# Substitutions in a minibinder against N5-carboxyaminoimidazole ribonucleotide mutase

The binder covered a surface of N5-carboxyaminoimidazole ribonucleotide mutase made up of a serine-rich turn, the lysine-bearing helix that follows it, and the edge of a neighbouring strand. The starting design, a 78-residue minibinder, met this surface mainly with its first and third helices.

Target sequence: MDIRLIMGSSSDIEVAKKVTKMLKKFELSYEVSVISAHRALDVLKETVEKDDCKVYITIAGKAAHLGGVTAGMTTKPVIGIPVKGSALAGMDALYSIVQMPKGVPVATVAIDGGENAAILAAQMIALSDEKLAQKLKDYKEEMKQAVIDSDKELEEI

Starting design: SHGGTSEEEAELEERHHEEIDRMYAAFVQWKKERGLKGLTRREMRATYIQHLDEQGVTPDQRARNMKFMDSLLEIQYQ

Folding the sequences together gives this model.
């Protein structure tokens, strides 16, 4: 399959819906796991050892080391989504993801940025998939046209 | 003394997350106890509705559990 989406808690389900909505739009296959690196490291290891995807997307709120632990277990790309829900409004999650040691990168998007995580994963896969590359170009044109249409509506007010 | 202060909003959000976590844990335990494997999205949904009805949950509890279940099924099935 193309993507494995790993959630650190079921309470992050609304961010996961942002991710899966975009993955469906690009017709990317995926599986969703709810795995806490704190509580079930052996389950996370088993999941990653399947080696059954091209890209990992990880969602973790309070301590976003889920992405780092995943990245330490695979050579596949790992994208980390920090989420709001701690006392620091997600800044602690963001810092935890981006401060990875040499050789263990996690590609990080904005707090709650599920849509861009899916787009980034699609970009990585599209390097070897011309049909997906075209879908990404079409999507970018859609977004450009939506901005143009919105500006015209404001001018008519 | 704000209506909808930052502290009040944070407490409400935490209670919401705790409720979701409780529903997920109950769902996982229920699947394990019943040995539910290989069900389609439709079959899982129908079986979960029957489970809630057997538990005698209130209409409000049923609505909250089904909102959670539909979200979970949406992300787990393509």
């Amino acid at each position: 399959m193309d993507i494995r989406l790993i959630m650190g808690s079921s309470s992050d389900i609304e961010v996961a819906k942002k991710v899966t909505k975009m993955l469906k739009k690009f017709e990317l296959s995926y599986e969703v796991s709810v795995i806490s690196a704190h509580r079930a490291l052996d389950v996370l290891k088993e999941t990653v050892e399947k080696d059954d995807c091209k890209v990992y997307i990880t969602i973790a709120g309070k301590a976003a080391h889920l992405g780092g632990v995943t990245a330490g277990m695979t050579t596949k790309p790992v994208i980390g989504i920090p989420v709001k829900g701690s006392a620091l409004a997600g800044m602690d999650a963001l810092y935890s993801i981006v401060q990875m040691p040499k050789g263990v990168p996690v590609a990080t998007v904005a707090i709650d940025g599920g849509e861009n995580a899916a787009i980034l994963a699609a970009q990585m896969i599209a390097l070897s998939d011309e049909k997906l590359a075209q879908k990404l170009k079409d999507y970018k044109e859609e977004m450009k046209q939506a901005v143009i249409d919105s500006d015209k509506e404001l001018e008519e007010i | 003394s704000h209506g909808g202060t930052s502290e009040e909003e944070a407490e409400l959000e935490e209670r919401h997350h705790e409720e979701i976590d409780r529903m997920y844990a109950a769902f996982v335990q229920w699947k394990k106890e019943r040995g539910l494997k290989g069900l389609t999205r439709r079959e899982m949904r129908a079986t979960y509705i029957q489970h809630l009805d057997e538990q005698g949950v209130t209409p409000d509890q049923r609505a909250r559990n089904m909102k959670f279940m539909d979200s979970l099924l949406e992300i787990q099935y393509q």

All structures and changes in binding described here came from computation, and none was measured. Each design was made from the incumbent, the best design up to that point, and substitutions always refer to the binder.

## E74D+Y77R

Binder E74 in helix 3 and Y77 in the following loop both hydrogen-bonded to target K24 through their backbones. On this prediction, E74D+Y77R would make binding weaker. The variant could not be placed reliably on the target, and the earlier backbone contacts did not explain why these side chains should matter.

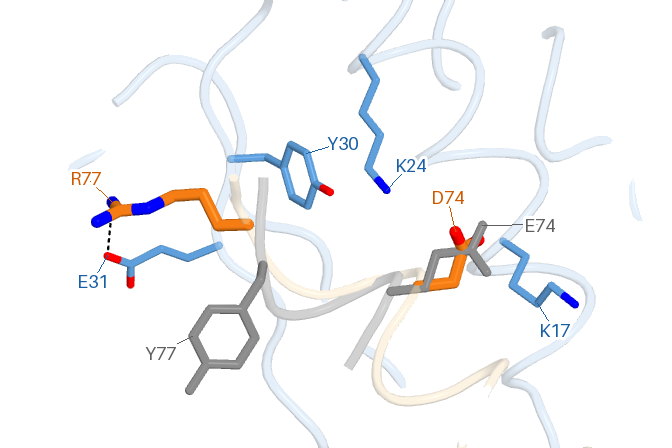
E74D+Y77R near target K17, K24, Y30 and E31, with old side chains in gray, new ones in orange and target residues in blue. Each close-up shows one of several predicted models, with close polar atoms joined by dashes; the description keeps to bonds found in a majority of the models.

## I20T+Y24F+E74L

In helix 1, binder I20 lay against target S10 and S11, and binder Y24 against target S10 and V34. Binder E74 made its backbone bond to target K24. Carrying I20T+Y24F+E74L, the binder was expected to attach less firmly. No dependable pose emerged. The smaller, polar threonine may have covered the serines poorly, but its effect was not isolated.

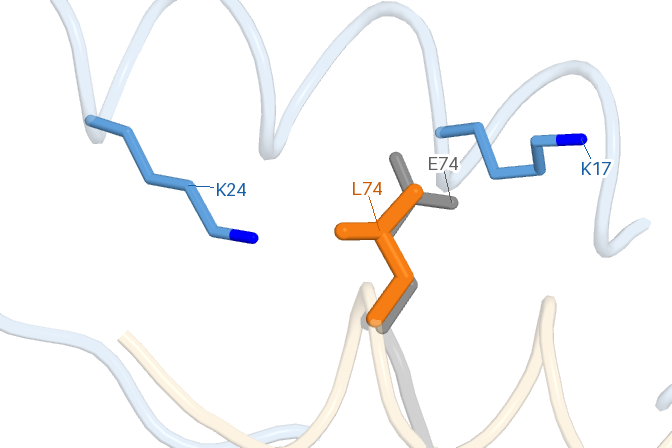
E74L beside target K17 and K24.

## S71D+Q78N

Binder S71 in helix 3 touched target I13 and hydrogen-bonded to K17, while the binder's terminal Q78 contacted target Y30 and the L28 backbone. The S71D+Q78N variant's predicted affinity stayed about level with the incumbent's, and the pair was not kept.

Binder D71 formed a salt bridge with target K17 but sat near the like-charged target E14. Binder K67 gained the opposite pairing, and N78 only grazed target K24. Attraction and repulsion may have cancelled.

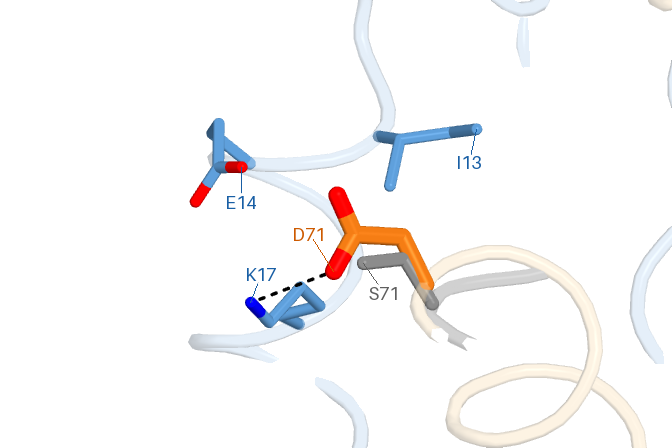
S71D with target I13, E14 and K17.

## L72R+I75M

In helix 3, binder L72 touched target I13. Binder I75 rested on target I13, A16, K17 and T20, with a backbone hydrogen bond to Y30. For the L72R+I75M variant, modelled binding improved, and it became the incumbent.

Binder R72 hydrogen-bonded to the target V32 backbone, and M75 kept the isoleucine's contacts. The pose shifted: binder H17 gained hydrogen bonds to target S10 and S11, while binder I20, Y24 and E74 lost contacts. The benefit may have come from this reseating as much as from either side chain.

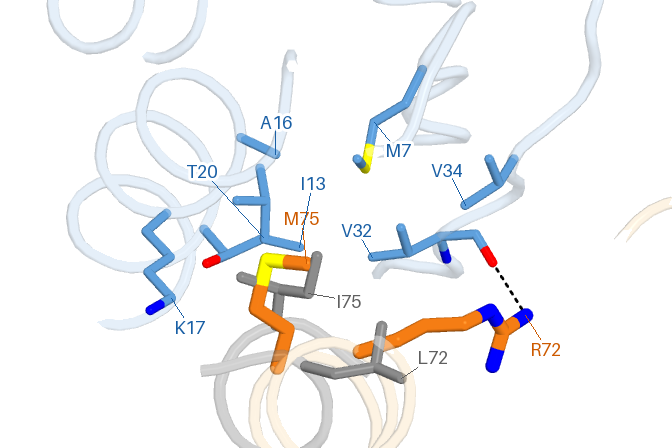
L72R+I75M among target I13, A16, K17, T20 and V32.

## D21Q+Q78W

Binder D21 in helix 1 hydrogen-bonded to target S9 and S10, including the S10 backbone, whereas binder Q78 now only brushed target K24 and Y30. On this prediction, D21Q+Q78W would make binding much weaker. The variant had no well-defined pose. A short carboxylate suits the hydroxyls and backbone amides at the start of a helix, so the longer, neutral glutamine was a plausible cause.

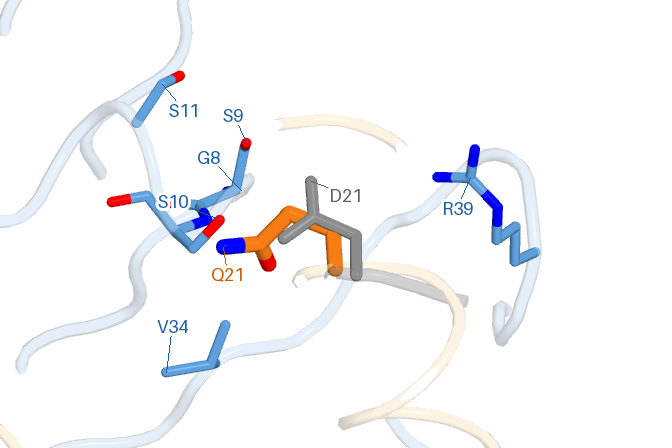
D21Q laid onto the earlier design's pose, near target S9, S10 and S11.

## E14R+Q76F

Binder E14 in helix 1 formed a salt bridge with target K62. Binder Q76 in helix 3 hydrogen-bonded to the target backbone at Y30 and V32 and touched E31. Carrying E14R+Q76F, the binder was predicted to attach far less firmly. Its placement was uncertain. Arginine could have repelled the lysine, and a phenylalanine side chain cannot hydrogen-bond to a strand edge.

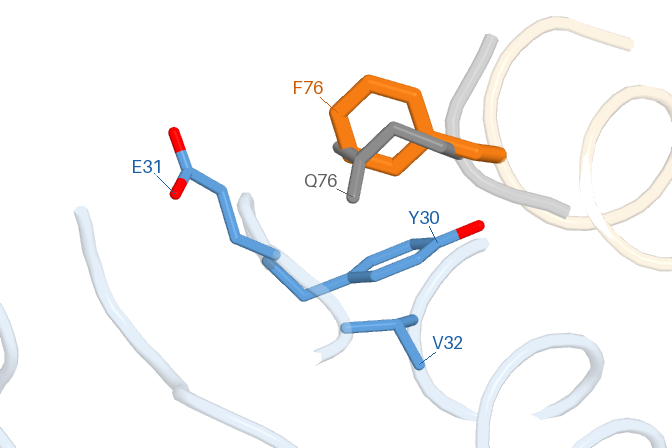
Q76F beside target Y30, E31 and V32.

## W30Y+H51F+R72L

Binder W30 in helix 1 and H51 in helix 2 had no persistent target contact, while R72 bonded to the target V32 backbone. The W30Y+H51F+R72L variant's computed affinity rose above the incumbent's, and all three substitutions were carried forward.

The restored L72 packed against target V32 and V34, a good match for leucine, although binder E18 lost a salt bridge to target K62. Binder Y30 and F51 still made no lasting contact, so any contribution from them was presumably indirect.

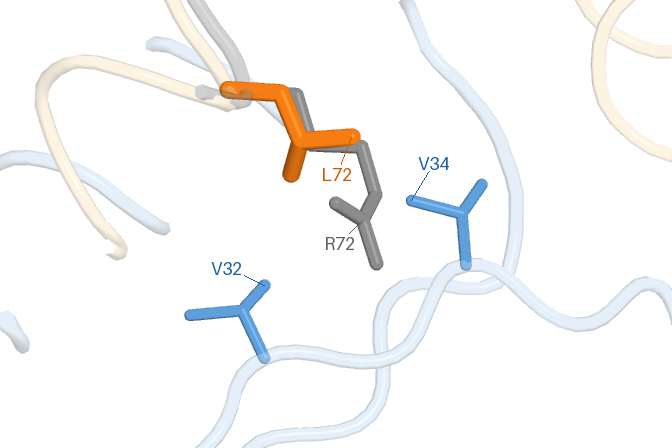
R72L with target V32 and V34.

## H17S+Q78D

Binder H17 in helix 1 packed against and hydrogen-bonded to target S10 and S11, and binder Q78 lay on target K24. For the H17S+Q78D variant, predicted binding persisted essentially unchanged, and the incumbent stayed. Binder S17 hydrogen-bonded to target K62, and the D78 backbone to target K24, perhaps offsetting the lost histidine contacts.

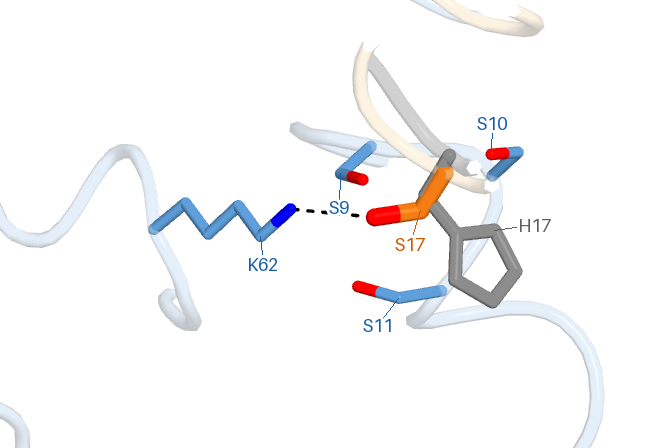
H17S with target S9, S10, S11 and K62.

## E14D+D21K+F68V

Binder E14 touched target K62, and D21 bonded to target S9 and S10. Binder F68 in helix 3 covered target S10, I13 and V34. On this prediction, E14D+D21K+F68V would make binding far weaker. No reliable pose was found. Lysine cannot accept the aspartate's hydrogen bonds, and valine fills less space than phenylalanine, so either could have contributed.

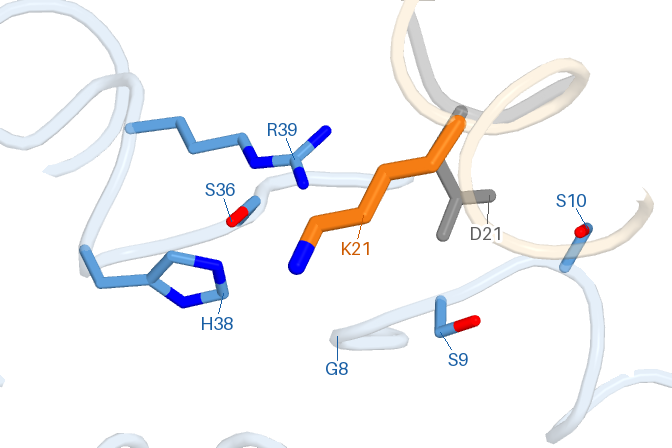
D21K laid onto the earlier design's pose, near target S9, S10, S36, H38 and R39.

## H17F+D21L+Q76K

Binder H17 and D21 hydrogen-bonded to the target's serine turn, and Q76 to the target V32 backbone. Carrying H17F+D21L+Q76K, the binder was expected to attach much less firmly. The complex could not be modelled with confidence. Nonpolar side chains facing the serines probably left their hydroxyls without partners.

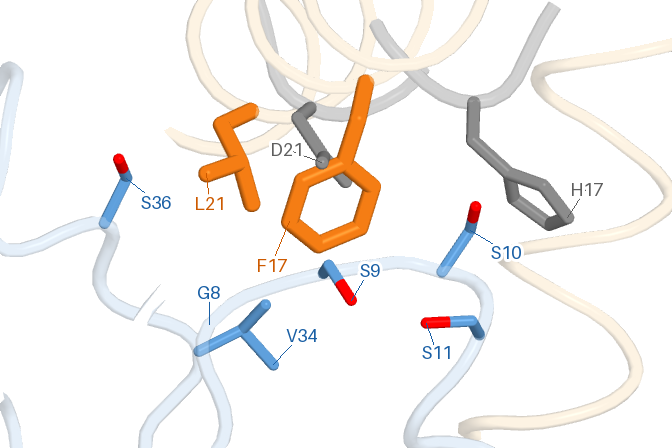
H17F+D21L near target S9, S10, S11 and S36.

## E14W+M75I

Binder E14 lay against target K62, and M75 against target I13, A16, K17 and T20. The E14W+M75I variant's predicted affinity rose above the incumbent's, and both substitutions were kept.

Binder W14 also packed against target K62, while I75 contacted target K17, T20 and V32 and kept the backbone bond to Y30. Binder E18 regained its salt bridge to target K62 and hydrogen-bonded to target H38, which binder R22 now touched. Better seating of helix 1 may explain the gain, though neither substitution was tested alone.

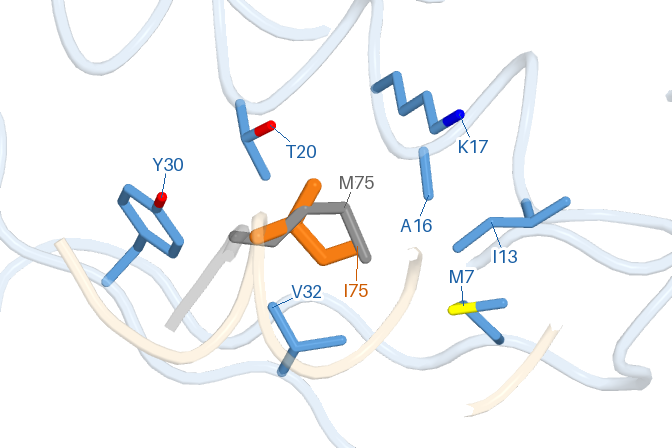
M75I among target I13, A16, K17, T20, Y30 and V32.

## Y24L+E74R

Binder Y24 rested on target V34, and E74 scarcely reached target K24. For the Y24L+E74R variant, modelled binding deteriorated. Both new residues kept those contacts, and binder K32 gained a salt bridge to target E46. However, binder E18 and R22 lost target H38, and binder D21 lost target S36, suggesting that helix 1 had loosened from that loop.

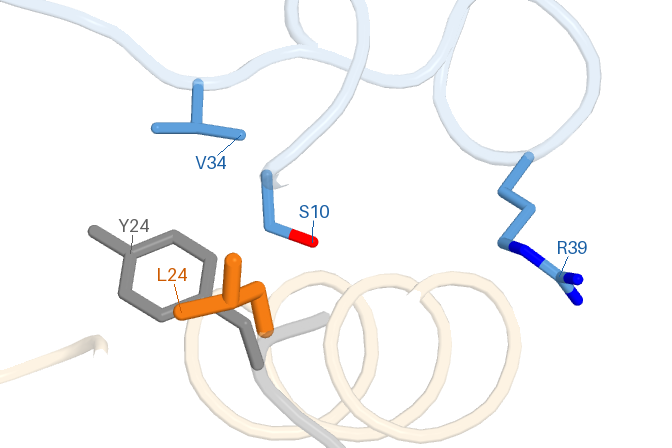
Y24L with target S10, V34 and R39.

## H17N+R22E

Binder H17 bonded to target S10 and S11, and R22, further along helix 1, leaned on target H38. On this prediction, H17N+R22E would make binding weaker. Binder N17 merely touched target S11, and E22 grazed target R39. Other helix 1 contacts with target S36 and H38 also disappeared, which may have mattered more, since the binder's histidine had earlier been replaced without evident cost.

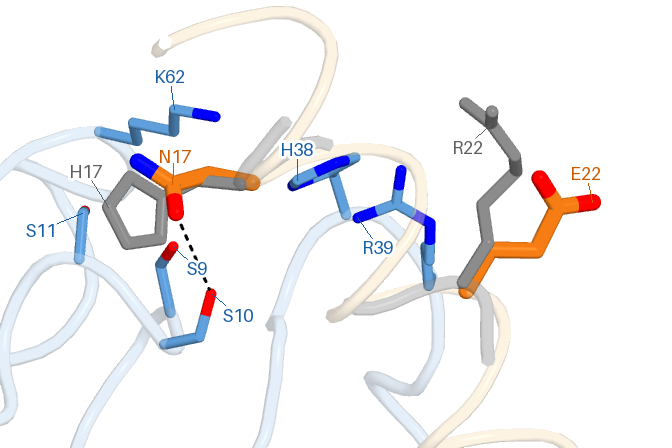
H17N+R22E with target S10, S11, H38 and R39.

## A25P+S71V+Q76E

Binder A25 in helix 1 sat against target H38 and R39. Binder S71 hydrogen-bonded to target K17, and Q76 to the target V32 backbone. Carrying A25P+S71V+Q76E, the binder was predicted to attach far less firmly. Binder V71 and E76 touched those partners without hydrogen bonds, and P25 only brushed target V34. Proline may have distorted helix 1, which lost contacts with target S36 and H38.

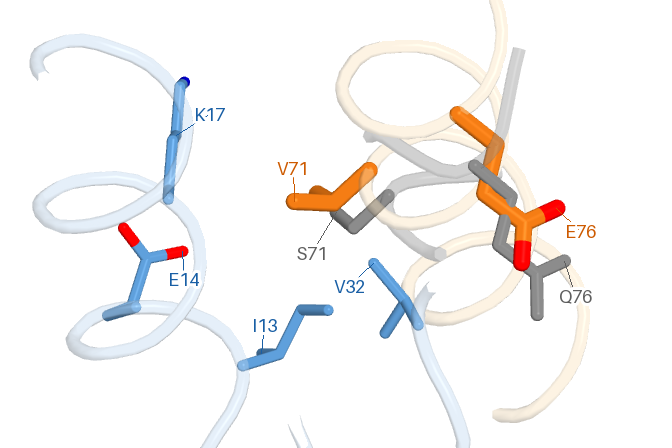
S71V+Q76E with target I13, E14, K17 and V32.

## E18D+F68Y

Binder E18 in helix 1 linked target H38 and K62, while F68 covered target S10, I13 and V34. The E18D+F68Y variant's computed affinity sank below the incumbent's. Binder D18 hardly reached target K62, and Y68 exchanged target V34 for M7. Aspartate was probably too short for the link, and the added hydroxyl may have displaced the ring.

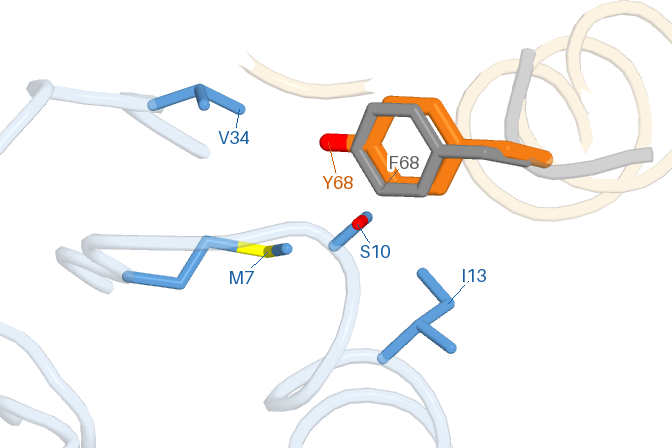
F68Y with target M7, S10, I13 and V34.

## R22L+F68D+Q76R

Binder R22 touched target H38, F68 occupied the patch around target I13 and V34, and Q76 bonded to target V32. For the R22L+F68D+Q76R variant, predicted binding deteriorated sharply. No trustworthy pose resulted. Burying a carboxylate on a largely nonpolar patch was a likely penalty, though the other substitutions also replaced contacting side chains.

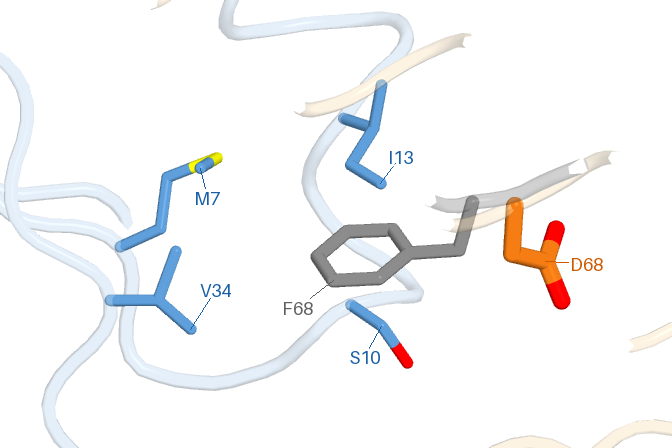
F68D near target M7, S10, I13 and V34.

## D21S+I75W

Binder D21 bonded to target S9 and S10 and touched S36, and binder I75 fitted among target K17, T20 and V32. On this prediction, D21S+I75W would make binding much weaker. The binder's position was unresolved. Serine may have lacked the necessary charge and reach, and tryptophan may have overfilled the groove between helix and strand.

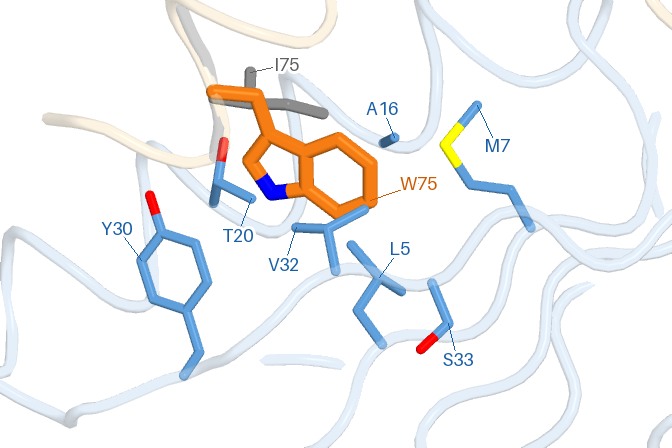
I75W laid onto the earlier design's pose, near target M7, A16, T20, Y30 and V32.

## A25Y+S71W+Q76Y

Binder A25 touched target H38 and R39, S71 contacted target I13 and K17, and Q76 bonded to target V32. Carrying A25Y+S71W+Q76Y, the binder was expected to attach far less firmly.

In a shifted pose, binder Y25 hydrogen-bonded to the target backbone at G8, I35 and S36, and binder W71 packed against target M7, I13 and A16. Binder Y76 barely reached target V32, and hydrogen bonds to target K17, V32 and H38 were lost. The large rings apparently made new contacts at the expense of the overall fit.

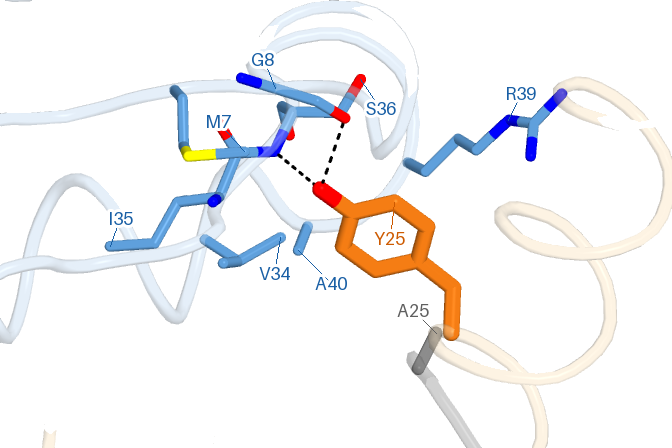
A25Y among target G8, V34, I35, S36, R39 and A40.

## The resulting design and what the target favored

The best design arose from the E14W+M75I step and was predicted to bind far better than the start, with a confidently modelled interface. Because binder positions 72 and 75 had reverted, its net change was E14W+W30Y+H51F. Of these residues only W14 steadily touched the target, so direct contacts did not fully explain the gain.

Final design: SHGGTSEEEAELEWRHHEEIDRMYAAFVQYKKERGLKGLTRREMRATYIQFLDEQGVTPDQRARNMKFMDSLLEIQYQ

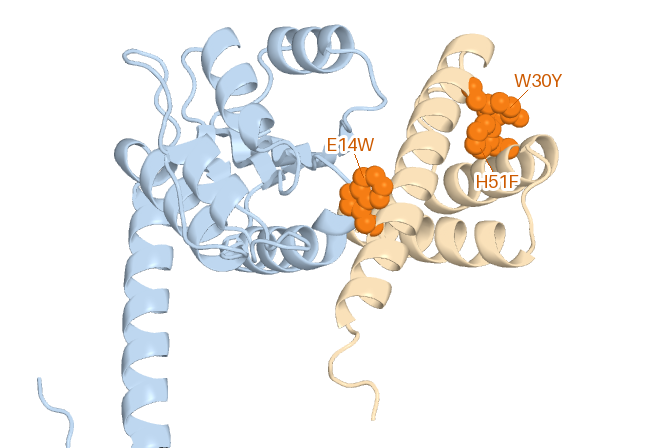
The whole final complex, with the target in pale blue, the binder in pale orange and side chains that differ from the start as orange spheres.

Since substitutions always came in groups, preferences at single positions remained inferences. On binder helix 1, the predictions favored aspartate at 21 for target S9 and S10, and the reach of glutamate at 18 for target H38 and K62. Binder W14, R22, Y24 and the small A25 supplied the surrounding packing, while position 17 accepted serine in one design.

On helix 3, they favored phenylalanine at 68 and aliphatic side chains at 72 and 75 over the surface around target I13, T20, V32 and V34. Beside these, serine at 71 suited target K17, and glutamine at 76 suited the strand's exposed backbone.

Every design that replaced binder D21 or Q76 was predicted to bind far more weakly. The predictions also argued against a small or polar residue at 68, proline at 25, bulky rings at 25, 71 or 75, and changes that drew helix 1 away from target S36 and H38.